# Tuning an antibody Fv against a bacterial ester cyclase

The surface this antibody covers on the bacterial ester cyclase is built mainly from two helical stretches and their neighboring loops. It mixes aromatic and aliphatic side chains with polar and charged ones.

Target sequence: MTQLRDFATRYTAAWCSQDAANVQKFFAPSGSLMINGGTSSVGRSAITQAAQGFMTAFPDLKVYMDDLVETQGKILYHWTFEGTHSETGKRVRISGFESWRIGDDGLIAESLGNFDAADLERQIKGANS

Starting Fv: VH: QVQLVQSGAEVKKPGASVKVSCKASGYTFTHYDLNWMRQAPGQGLEWMGWISPPVGDTTYADKFQGRVTFTLDTSISTAYMELSRLRSDDTAVYYCARNMAHPFVPAASKWGQGTLVTVSS VL: DVVMTQSPLSLPVTLGQPASISCRSSQSLVLSNGLSYLHWYLQKPGQSPQLLIYLAYKQAWGVPDRFSGSGSGTDFTLKISRVEAEDVGVYYCMQTFQDPQTFGQGTKLEIK

This is the structural model for those sequences.
């Protein structure tokens, strides 16, 4: 658990860094990130854009690693994030996970992220009936 | 507050080029994607493409590929749209529009005032 | 390209009465995340478009509660519970599900 947990700890710190370019370093050059079955971000440039979207929406974004589970040839990275939405001023706190496939280079070849997007939207807006 | 202020109206001849500016204020310019749209007189809206300031990537609608270029000057928080080989059917109001602050919803929420470009012989 | 079809194209309405605008897409706008990438805009006379509804039903910030959106997949509806004079303008649906992003033809709402 030492090398994998060290990797996940640094990955978590990258998401807290307010610098989206720090996140892409954990992915293989052709690696991918897909969030909630949305558009896949392929390559480090696209992954930087995806990370920037979260950091733009929550400039004070903090991420916590809740658990790290190895199962069926995948790694489940469980997280909670919190932040203040940059346009509404509302505080949010949500939990989710990423399913990682780690390549031979020790970097993320594929990440499939999952969280309750409807809950995030409710927290951002507060007033949507 | 968030503002997108565009350059003034232009009159061009067919075959010329036009460059429309869009100056942003009230937010961190390099953190938001920016769209370009246009609207011919009395017609509906048309998406031309977008530019992503964090990485500088551009996407152009196929209709405009090869004729349109999006650029940025981050030192003055300004985006530019240049359309070349103008035709009379390029007469339209051109808009820049910033996406909302959402991690994965590419919906424009803040729009410039529009720039009328008239192409006539 | 995803074709967005609005109806009606012209909508005369009496002040204080409800209004409803339909938008249909040529293909599903639902990503595997369960969200419909369909948005509604209002362009008031002489103004730039303004976002009213995003993701089919979510009100944009500052939008009055009388505006609501519904639908999923290919069929979407914008409703105004009580039309006010300031609601005059052209309403557009727009999809951002895939490039090129596309708009409906517009529905012109007028007070009769």
């Amino acid at each position: 658990m030492t090398q994998l947990r060290d990797f996940a700890t640094r990955y978590t710190a990258a998401w807290c860094s307010q610098d989206a370019a720090n996140v892409q370093k954990f992915f293989a050059p052709s690696g991918s990130l897909m969030i909630n079955g949305g558009t896949s971000s392929v390559g480090r440039s696209a992954i930087t854009q995806a990370a920037q979207g979260f950091m733009t929406a929550f400039p004070d974004l903090k991420v916590y690693m809740d658990d790290l589970v190895e199962t069926q040839g995948k790694i489940l990275y469980h997280w909670t994030f919190e932040g203040t939405h940059s346009e509404t001023g509302k505080r949010v706190r949500i939990s989710g996970f990423e399913s990682w496939r780690i390549g031979d280079d020790g970097l993320i070849a594929e990440s499939l992220g999952n969280f309750d997007a409807a809950d995030l939207e409710r927290q951002i807006k507060g007033a949507n009936s | 507050q968030v503002q997108l202020v565009q350059s003034g109206a232009e009159v061009k001849k067919p075959g010329a080029s036009v460059k429309v500016s869009c100056k942003a204020s009230g937010y961190t310019f390099t953190h938001y994607d920016l769209n370009w749209m246009r609207q011919a007189p009395g017609q509906g809206l048309e998406w031309m493409g977008w530019i992503s300031p964090p990485v500088g990537d551009t996407t152009y609608a196929d209709k405009f590929q090869g004729r349109v270029t999006f650029t940025l000057d981050t030192s003055i928080s300004t985006a530019y749209m240049e359309l070349s080989r103008l035709r009379s059917d390029d007469t339209a109001v051109y808009y820049c529009a910033r996406n909302m602050a959402h991690p994965f919803v590419p919906a424009a929420s803040k729009w410039g005032q529009g720039t009328l470009v008239t192409v006539s012989s | 390209d995803v074709v967005m079809t609005q109806s009606p194209l012209s909508l005369p309405v009496t002040l204080g009465q409800p209004a409803s605008i339909s938008c249909r897409s040529s293909q599903s706008l639902v990503l595997s995340n369960g969200l419909s990438y369909l948005h509604w805009y209002l362009q008031k006379p002489g103004q730039s478009p303004q976002l009213l509804i995003y993701l089919a039903y979510k009100q944009a910030w500052g939008v009055p509660d009388r505006f609501s959106g519904s639908g999923s997949g290919t069929d979407f509806t914008l409703k105004i519970s009580r039309v006010e004079a300031e609601d005059v303008g052209v309403y557009y649906c727009m999809q951002t599900f895939q490039d090129p992003q596309t708009f409906g033809q517009g529905t012109k709402l007028e007070i009769k």

Binder residues carry a VH or VL label, and unlabeled residues belong to the target. Numbering runs sequentially along each chain and follows no antibody scheme. All structures here are computer models, and every effect on binding is a prediction that no experiment has checked. Each round mutates the working design, meaning the best variant so far, and is judged against it.

## Round 1: VH Val55 to Ile

Changing VH Val55 to Ile is expected to hurt. In CDR-H2, the valine rests against Thr48 and Gln49 on a target helix. Isoleucine adds only a methylene group, yet the variant has no reliably modeled pose. The fit may leave little spare room, though no specific clash can be identified. Valine stays.

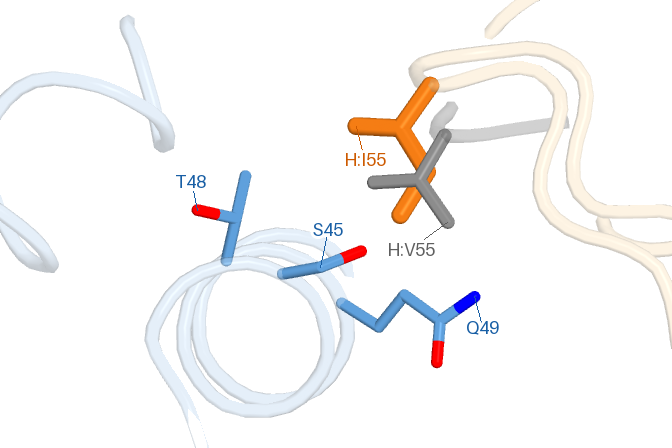
VH Val55 to Ile beside Ser45, Thr48 and Gln49, with the old side chain in gray, the new one in orange and target residues in blue. These views use one predicted model apiece and draw its polar contacts as dashes; the description keeps to bonds found in a majority of the models.

## Round 2: VH Val55 to Thr

VH Val55 to Thr comes out behind in the prediction. Threonine keeps valine's branched shape but would bring a hydroxyl in place of a methyl near Thr48 and Gln49. Its placement is uncertain too. Taken with isoleucine, this suggests that the site prefers something both compact and nonpolar, and valine is retained.

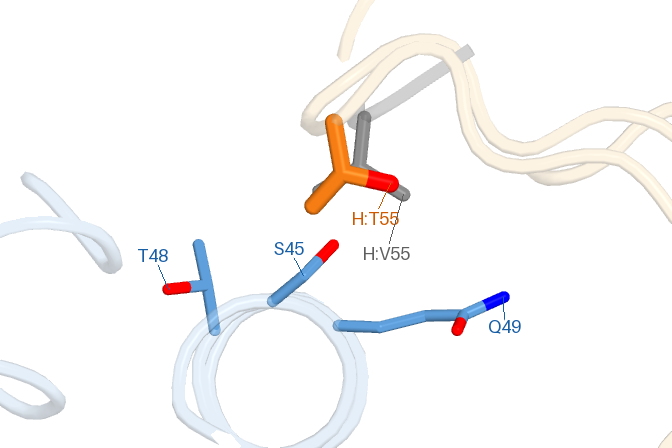
VH Val55 to Thr, shown with Ser45, Thr48 and Gln49.

## Round 3: VH Pro103 to Leu

Replacing VH Pro103 with Leu is expected to hurt badly. This CDR-H3 proline lies against Phe54, while the leucine variant yields no trustworthy arrangement. Proline offers a small hydrophobic surface and also restrains the backbone, so leucine may both loosen the loop and crowd the site. The mutation is dropped.

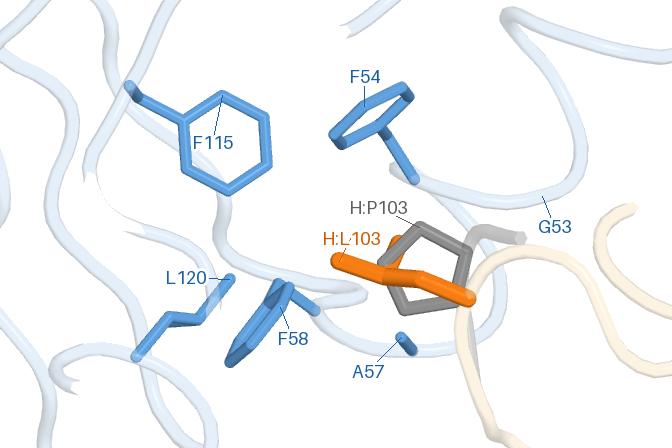
VH Pro103 to Leu among Phe54, Ala57, Phe58, Phe115 and Leu120.

## Round 4: VL Ala60 to Phe

With VL Ala60 changed to Phe, the design comes out ahead in the prediction. The alanine, in CDR-L2, has no consistent contact with the target, and the phenylalanine only grazes Glu87. Elsewhere, VH His31 loses its packing against Gln52. These contacts do not explain the gain, although the ring might help support its own loop. VL Phe60 joins the working design.

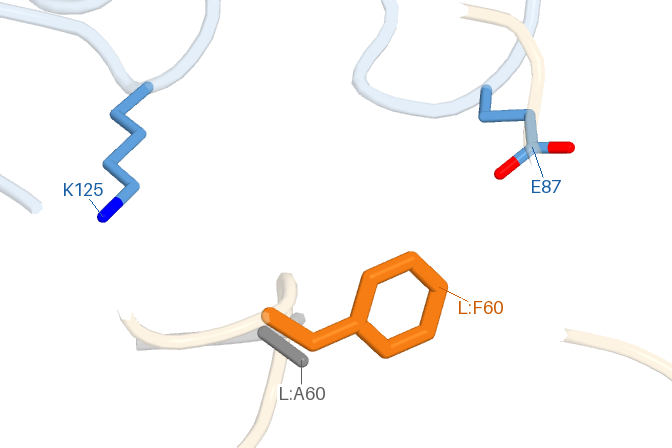
VL Ala60 to Phe, with Glu87 and Lys125.

## Round 5: VH Tyr32 to Trp

VH Tyr32 to Trp is expected to hurt. The CDR-H1 tyrosine sits against Thr56. Tryptophan keeps that contact and reaches Ala57, while VH His31 regains Gln52 and VH Ser52 forms a hydrogen bond to Gln49. The added contacts do not make a better design, perhaps because the larger ring is awkward to accommodate. Tyrosine remains.

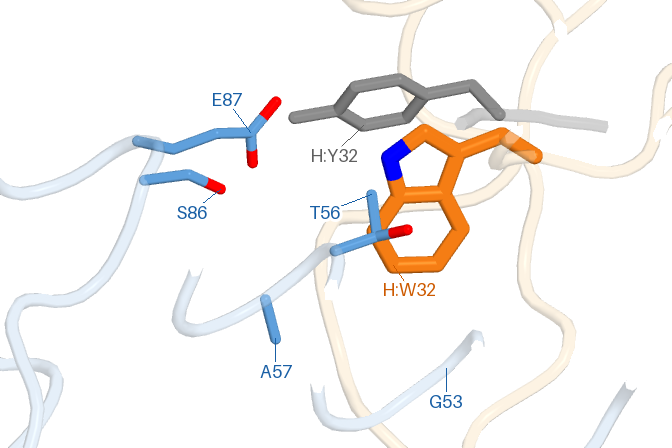
VH Tyr32 to Trp near Thr56, Ala57, Ser86 and Glu87.

## Round 6: VH His102 to Trp

Mutating VH His102 to Trp leaves the design far behind in the prediction. This CDR-H3 histidine both presses against Glu121 and hydrogen-bonds to it. With tryptophan, the complex cannot be modeled with confidence. Indole can also donate a hydrogen bond, but its bulk and differently placed nitrogen probably suit this carboxylate poorly. Histidine is kept.

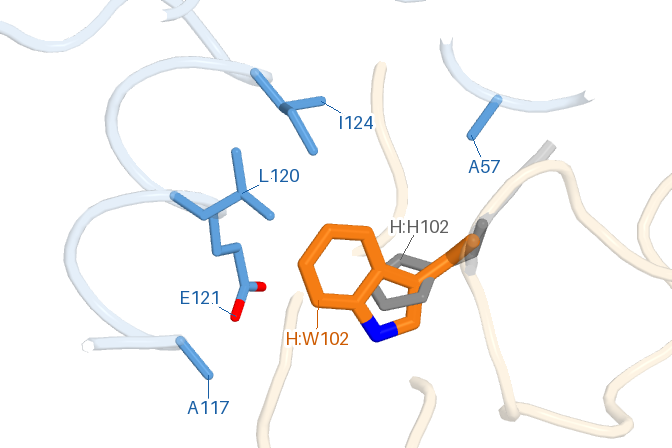
VH His102 to Trp, with Ala117, Leu120, Glu121 and Ile124.

## Round 7: VH His31 to Glu

The prediction puts VH His31 to Glu behind the working design. At this CDR-H1 position, either residue touches Thr56 and makes a backbone hydrogen bond with it, so the contacts leave the loss unexplained. An added negative charge could be unfavorable near a surface bearing glutamates. The mutation is set aside.

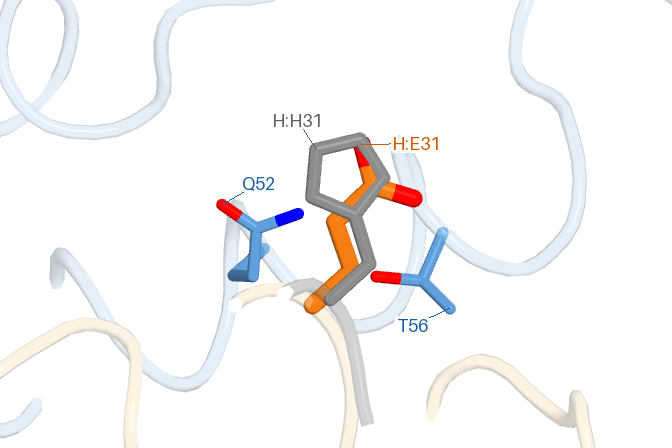
VH His31 to Glu beside Gln52 and Thr56.

## Round 8: VH Tyr32 to Asn

Swapping VH Tyr32 to Asn is expected to hurt. Where tyrosine lies against Thr56, the shorter, more polar asparagine scarcely reaches it. Since tryptophan also falls behind, the position seems to suit an aromatic ring of about tyrosine's size. The working design is unchanged.

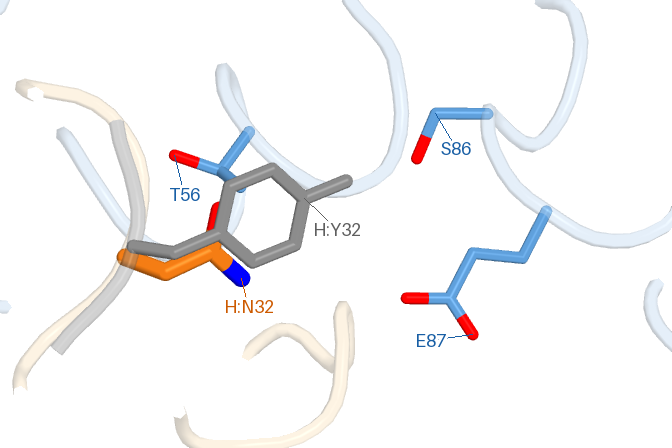
VH Tyr32 to Asn, with Thr56, Ser86 and Glu87.

## Round 9: VL Lys58 to Tyr

VL Lys58 to Tyr is expected to help a great deal. Both side chains pack against Glu121 from CDR-L2. Lysine looks like the natural partner for a glutamate, but it makes no salt bridge in the model, and a tyrosine ring may offer a broader, less flexible surface.

Contacts also shift elsewhere. VH His31 meets Gln52, VH Ser52 hydrogen-bonds to Gln49 and VH Pro103 reaches Phe58, while VL Asn33 loses a backbone hydrogen bond with Gly37. Part of the benefit may therefore come from how the whole Fv sits. VL Tyr58 is carried forward alongside VL Phe60.

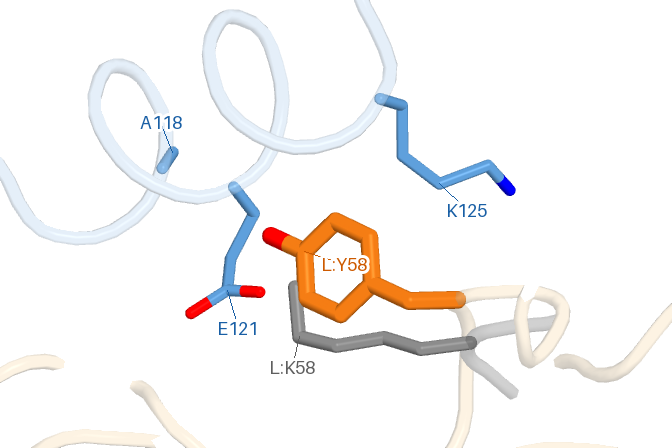
VL Lys58 to Tyr near Ala118, Glu121 and Lys125.

## Round 10: VH Ala101 to Tyr and VH Pro103 to Trp

Together, VH Ala101 to Tyr and VH Pro103 to Trp come out far behind in the prediction. In the working design, the alanine touches Glu87 and makes a backbone hydrogen bond to His85, while the proline nestles against Phe54, Ala57 and Phe58. The double mutant gives no dependable pose. Two large rings plausibly overfill the space around CDR-H3, but neither can be blamed individually. Both are discarded.

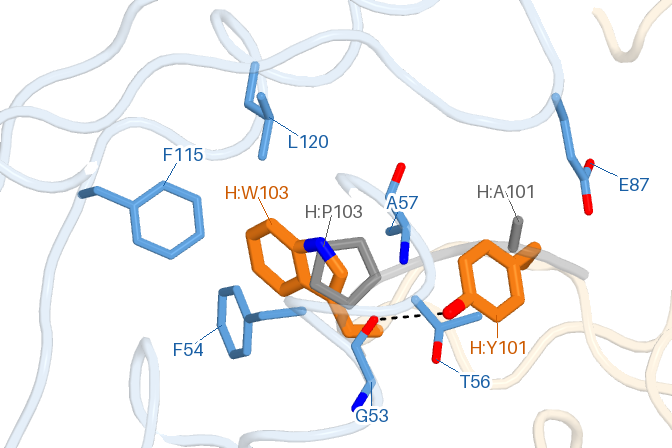
VH Ala101 to Tyr and VH Pro103 to Trp, with Phe54, Ala57, Glu87, Phe115 and Leu120.

## Round 11: VH Pro103 to Val

Changing VH Pro103 to Val is expected to hurt. Valine keeps Phe54 and Phe58 and trades Ala57 for Leu120. VH Ala101 gains a backbone hydrogen bond to Glu87 and VH Phe104 reaches Ile35, but VH Ser52 loses its hydrogen bond to Gln49. A small hydrophobic residue can apparently fit here, so proline's advantage may lie in shaping the loop. Proline stays.

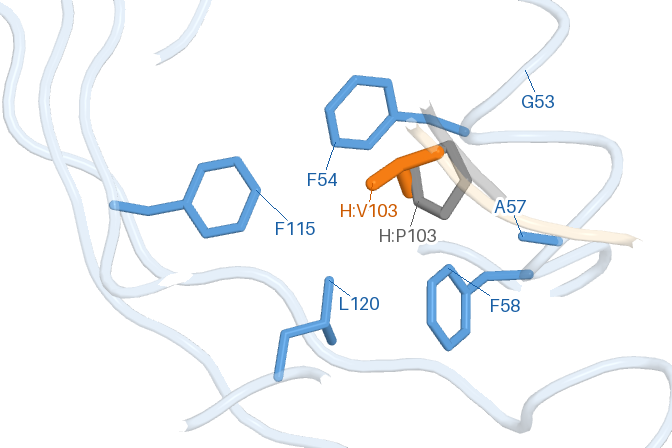
VH Pro103 to Val among Phe54, Ala57, Phe58 and Leu120.

## Round 12: VL Phe60 to Asn

VL Phe60 to Asn lands far behind in the prediction. The faint contact with Glu87 disappears, and VH Pro103 loses touch with Ala57. Those changes seem too small for so large a loss. With both alanine and asparagine ranking below phenylalanine, a structural role for the hydrophobic ring is a reasonable inference. Phenylalanine is retained.

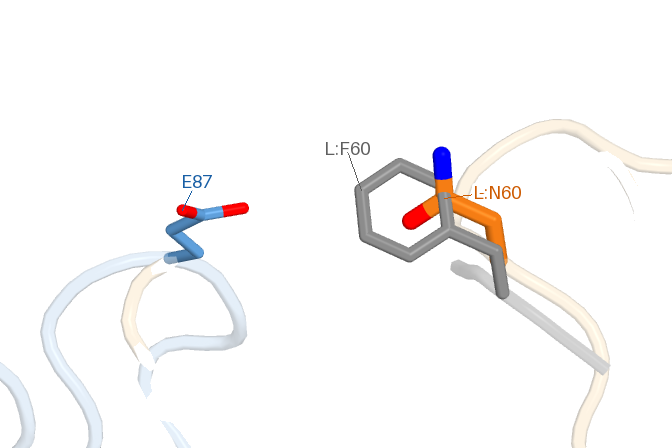
VL Phe60 to Asn, shown with Glu87.

## Round 13: VL Tyr58 to Lys and VL Trp61 to Tyr

Combining VL Tyr58 to Lys with VL Trp61 to Tyr is expected to hurt severely. Lysine still touches Glu121. The new tyrosine, also in CDR-L2, preserves tryptophan's packing against His85, Glu87, Thr88 and Ile124 but lacks its hydrogen bond to Glu87. VH Pro103 loses Ala57 and Phe58, while backbone hydrogen bonds appear from VH Ala101 to Glu87 and from VL Asn33 to Gly37.

Undoing round 9 could account for much of the loss, so the cost of replacing tryptophan alone is unknown. Neither mutation is kept.

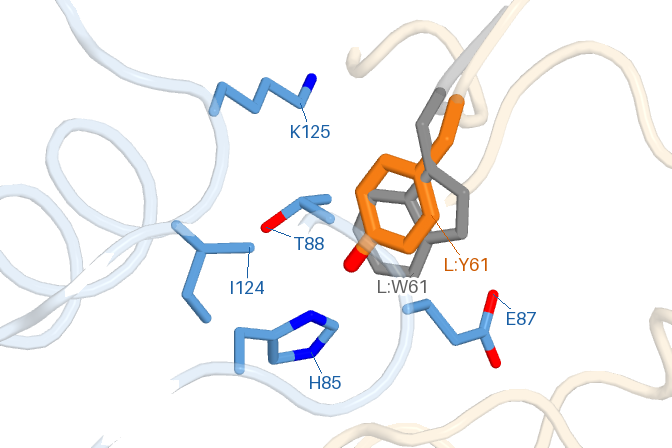
VL Trp61 to Tyr, with His85, Glu87, Thr88, Ile124 and Lys125.

## Round 14: VH Asp33 to Ile and VH Pro54 to Leu

The pairing of VH Asp33 to Ile and VH Pro54 to Leu comes out ahead in the prediction. In CDR-H1, the aspartate has no stable target contact, whereas isoleucine rests on Gln49. In CDR-H2, proline only brushes Gln52, whereas leucine packs against it. Glutamine has methylene groups beneath its polar tip, which may explain why aliphatic side chains suit this helix. Their separate contributions are unresolved, and both mutations are kept.

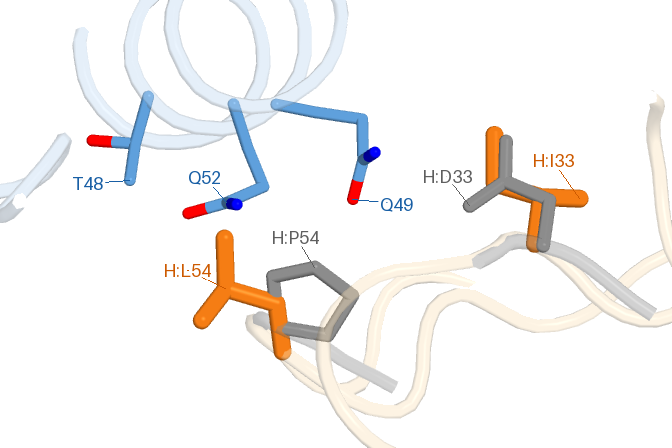
VH Asp33 to Ile and VH Pro54 to Leu beside Thr48, Gln49 and Gln52.

## What this target wants from a binder

The best design is the one from round 14, carrying VH Ile33, VH Leu54, VL Tyr58 and VL Phe60. It comes out far ahead of the start in the prediction, and its interface is modeled with confidence.

Final Fv: VH: QVQLVQSGAEVKKPGASVKVSCKASGYTFTHYILNWMRQAPGQGLEWMGWISPLVGDTTYADKFQGRVTFTLDTSISTAYMELSRLRSDDTAVYYCARNMAHPFVPAASKWGQGTLVTVSS VL: DVVMTQSPLSLPVTLGQPASISCRSSQSLVLSNGLSYLHWYLQKPGQSPQLLIYLAYYQFWGVPDRFSGSGSGTDFTLKISRVEAEDVGVYYCMQTFQDPQTFGQGTKLEIK

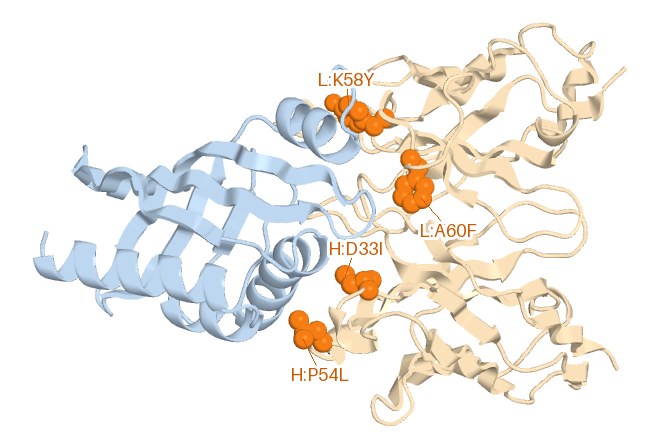
The whole final complex, with the target in pale blue, the binder in pale orange and side chains that differ from the start as orange spheres.

In CDR-H3, the predictions favor compact VH Pro103 against Phe54, Ala57 and Phe58, with VH His102 hydrogen-bonding to Glu121. Around them, VH Phe104 meets Phe115, small VH Ala101 lies by His85 and Glu87, and VH Arg98 forms a salt bridge with Glu87.

Along the helix from Thr48 to Thr56, they favor VH His31, VH Tyr32 and aliphatic packing from VH Val55 and the pair of VH Ile33 and VH Leu54. In CDR-L2, they favor aromatics: VL Tyr58 against Glu121 and VL Phe60 in an apparently supporting role, next to the retained VL Trp61, which spans His85, Glu87, Thr88 and Ile124.

The predictions argue against extra bulk in the middle of CDR-H3, a larger or more polar residue at VH position 55, glutamate at VH position 31, and small replacements for VH Tyr32 or VL Phe60. They also disfavor tryptophan at VH position 32, even though it touches more of the target.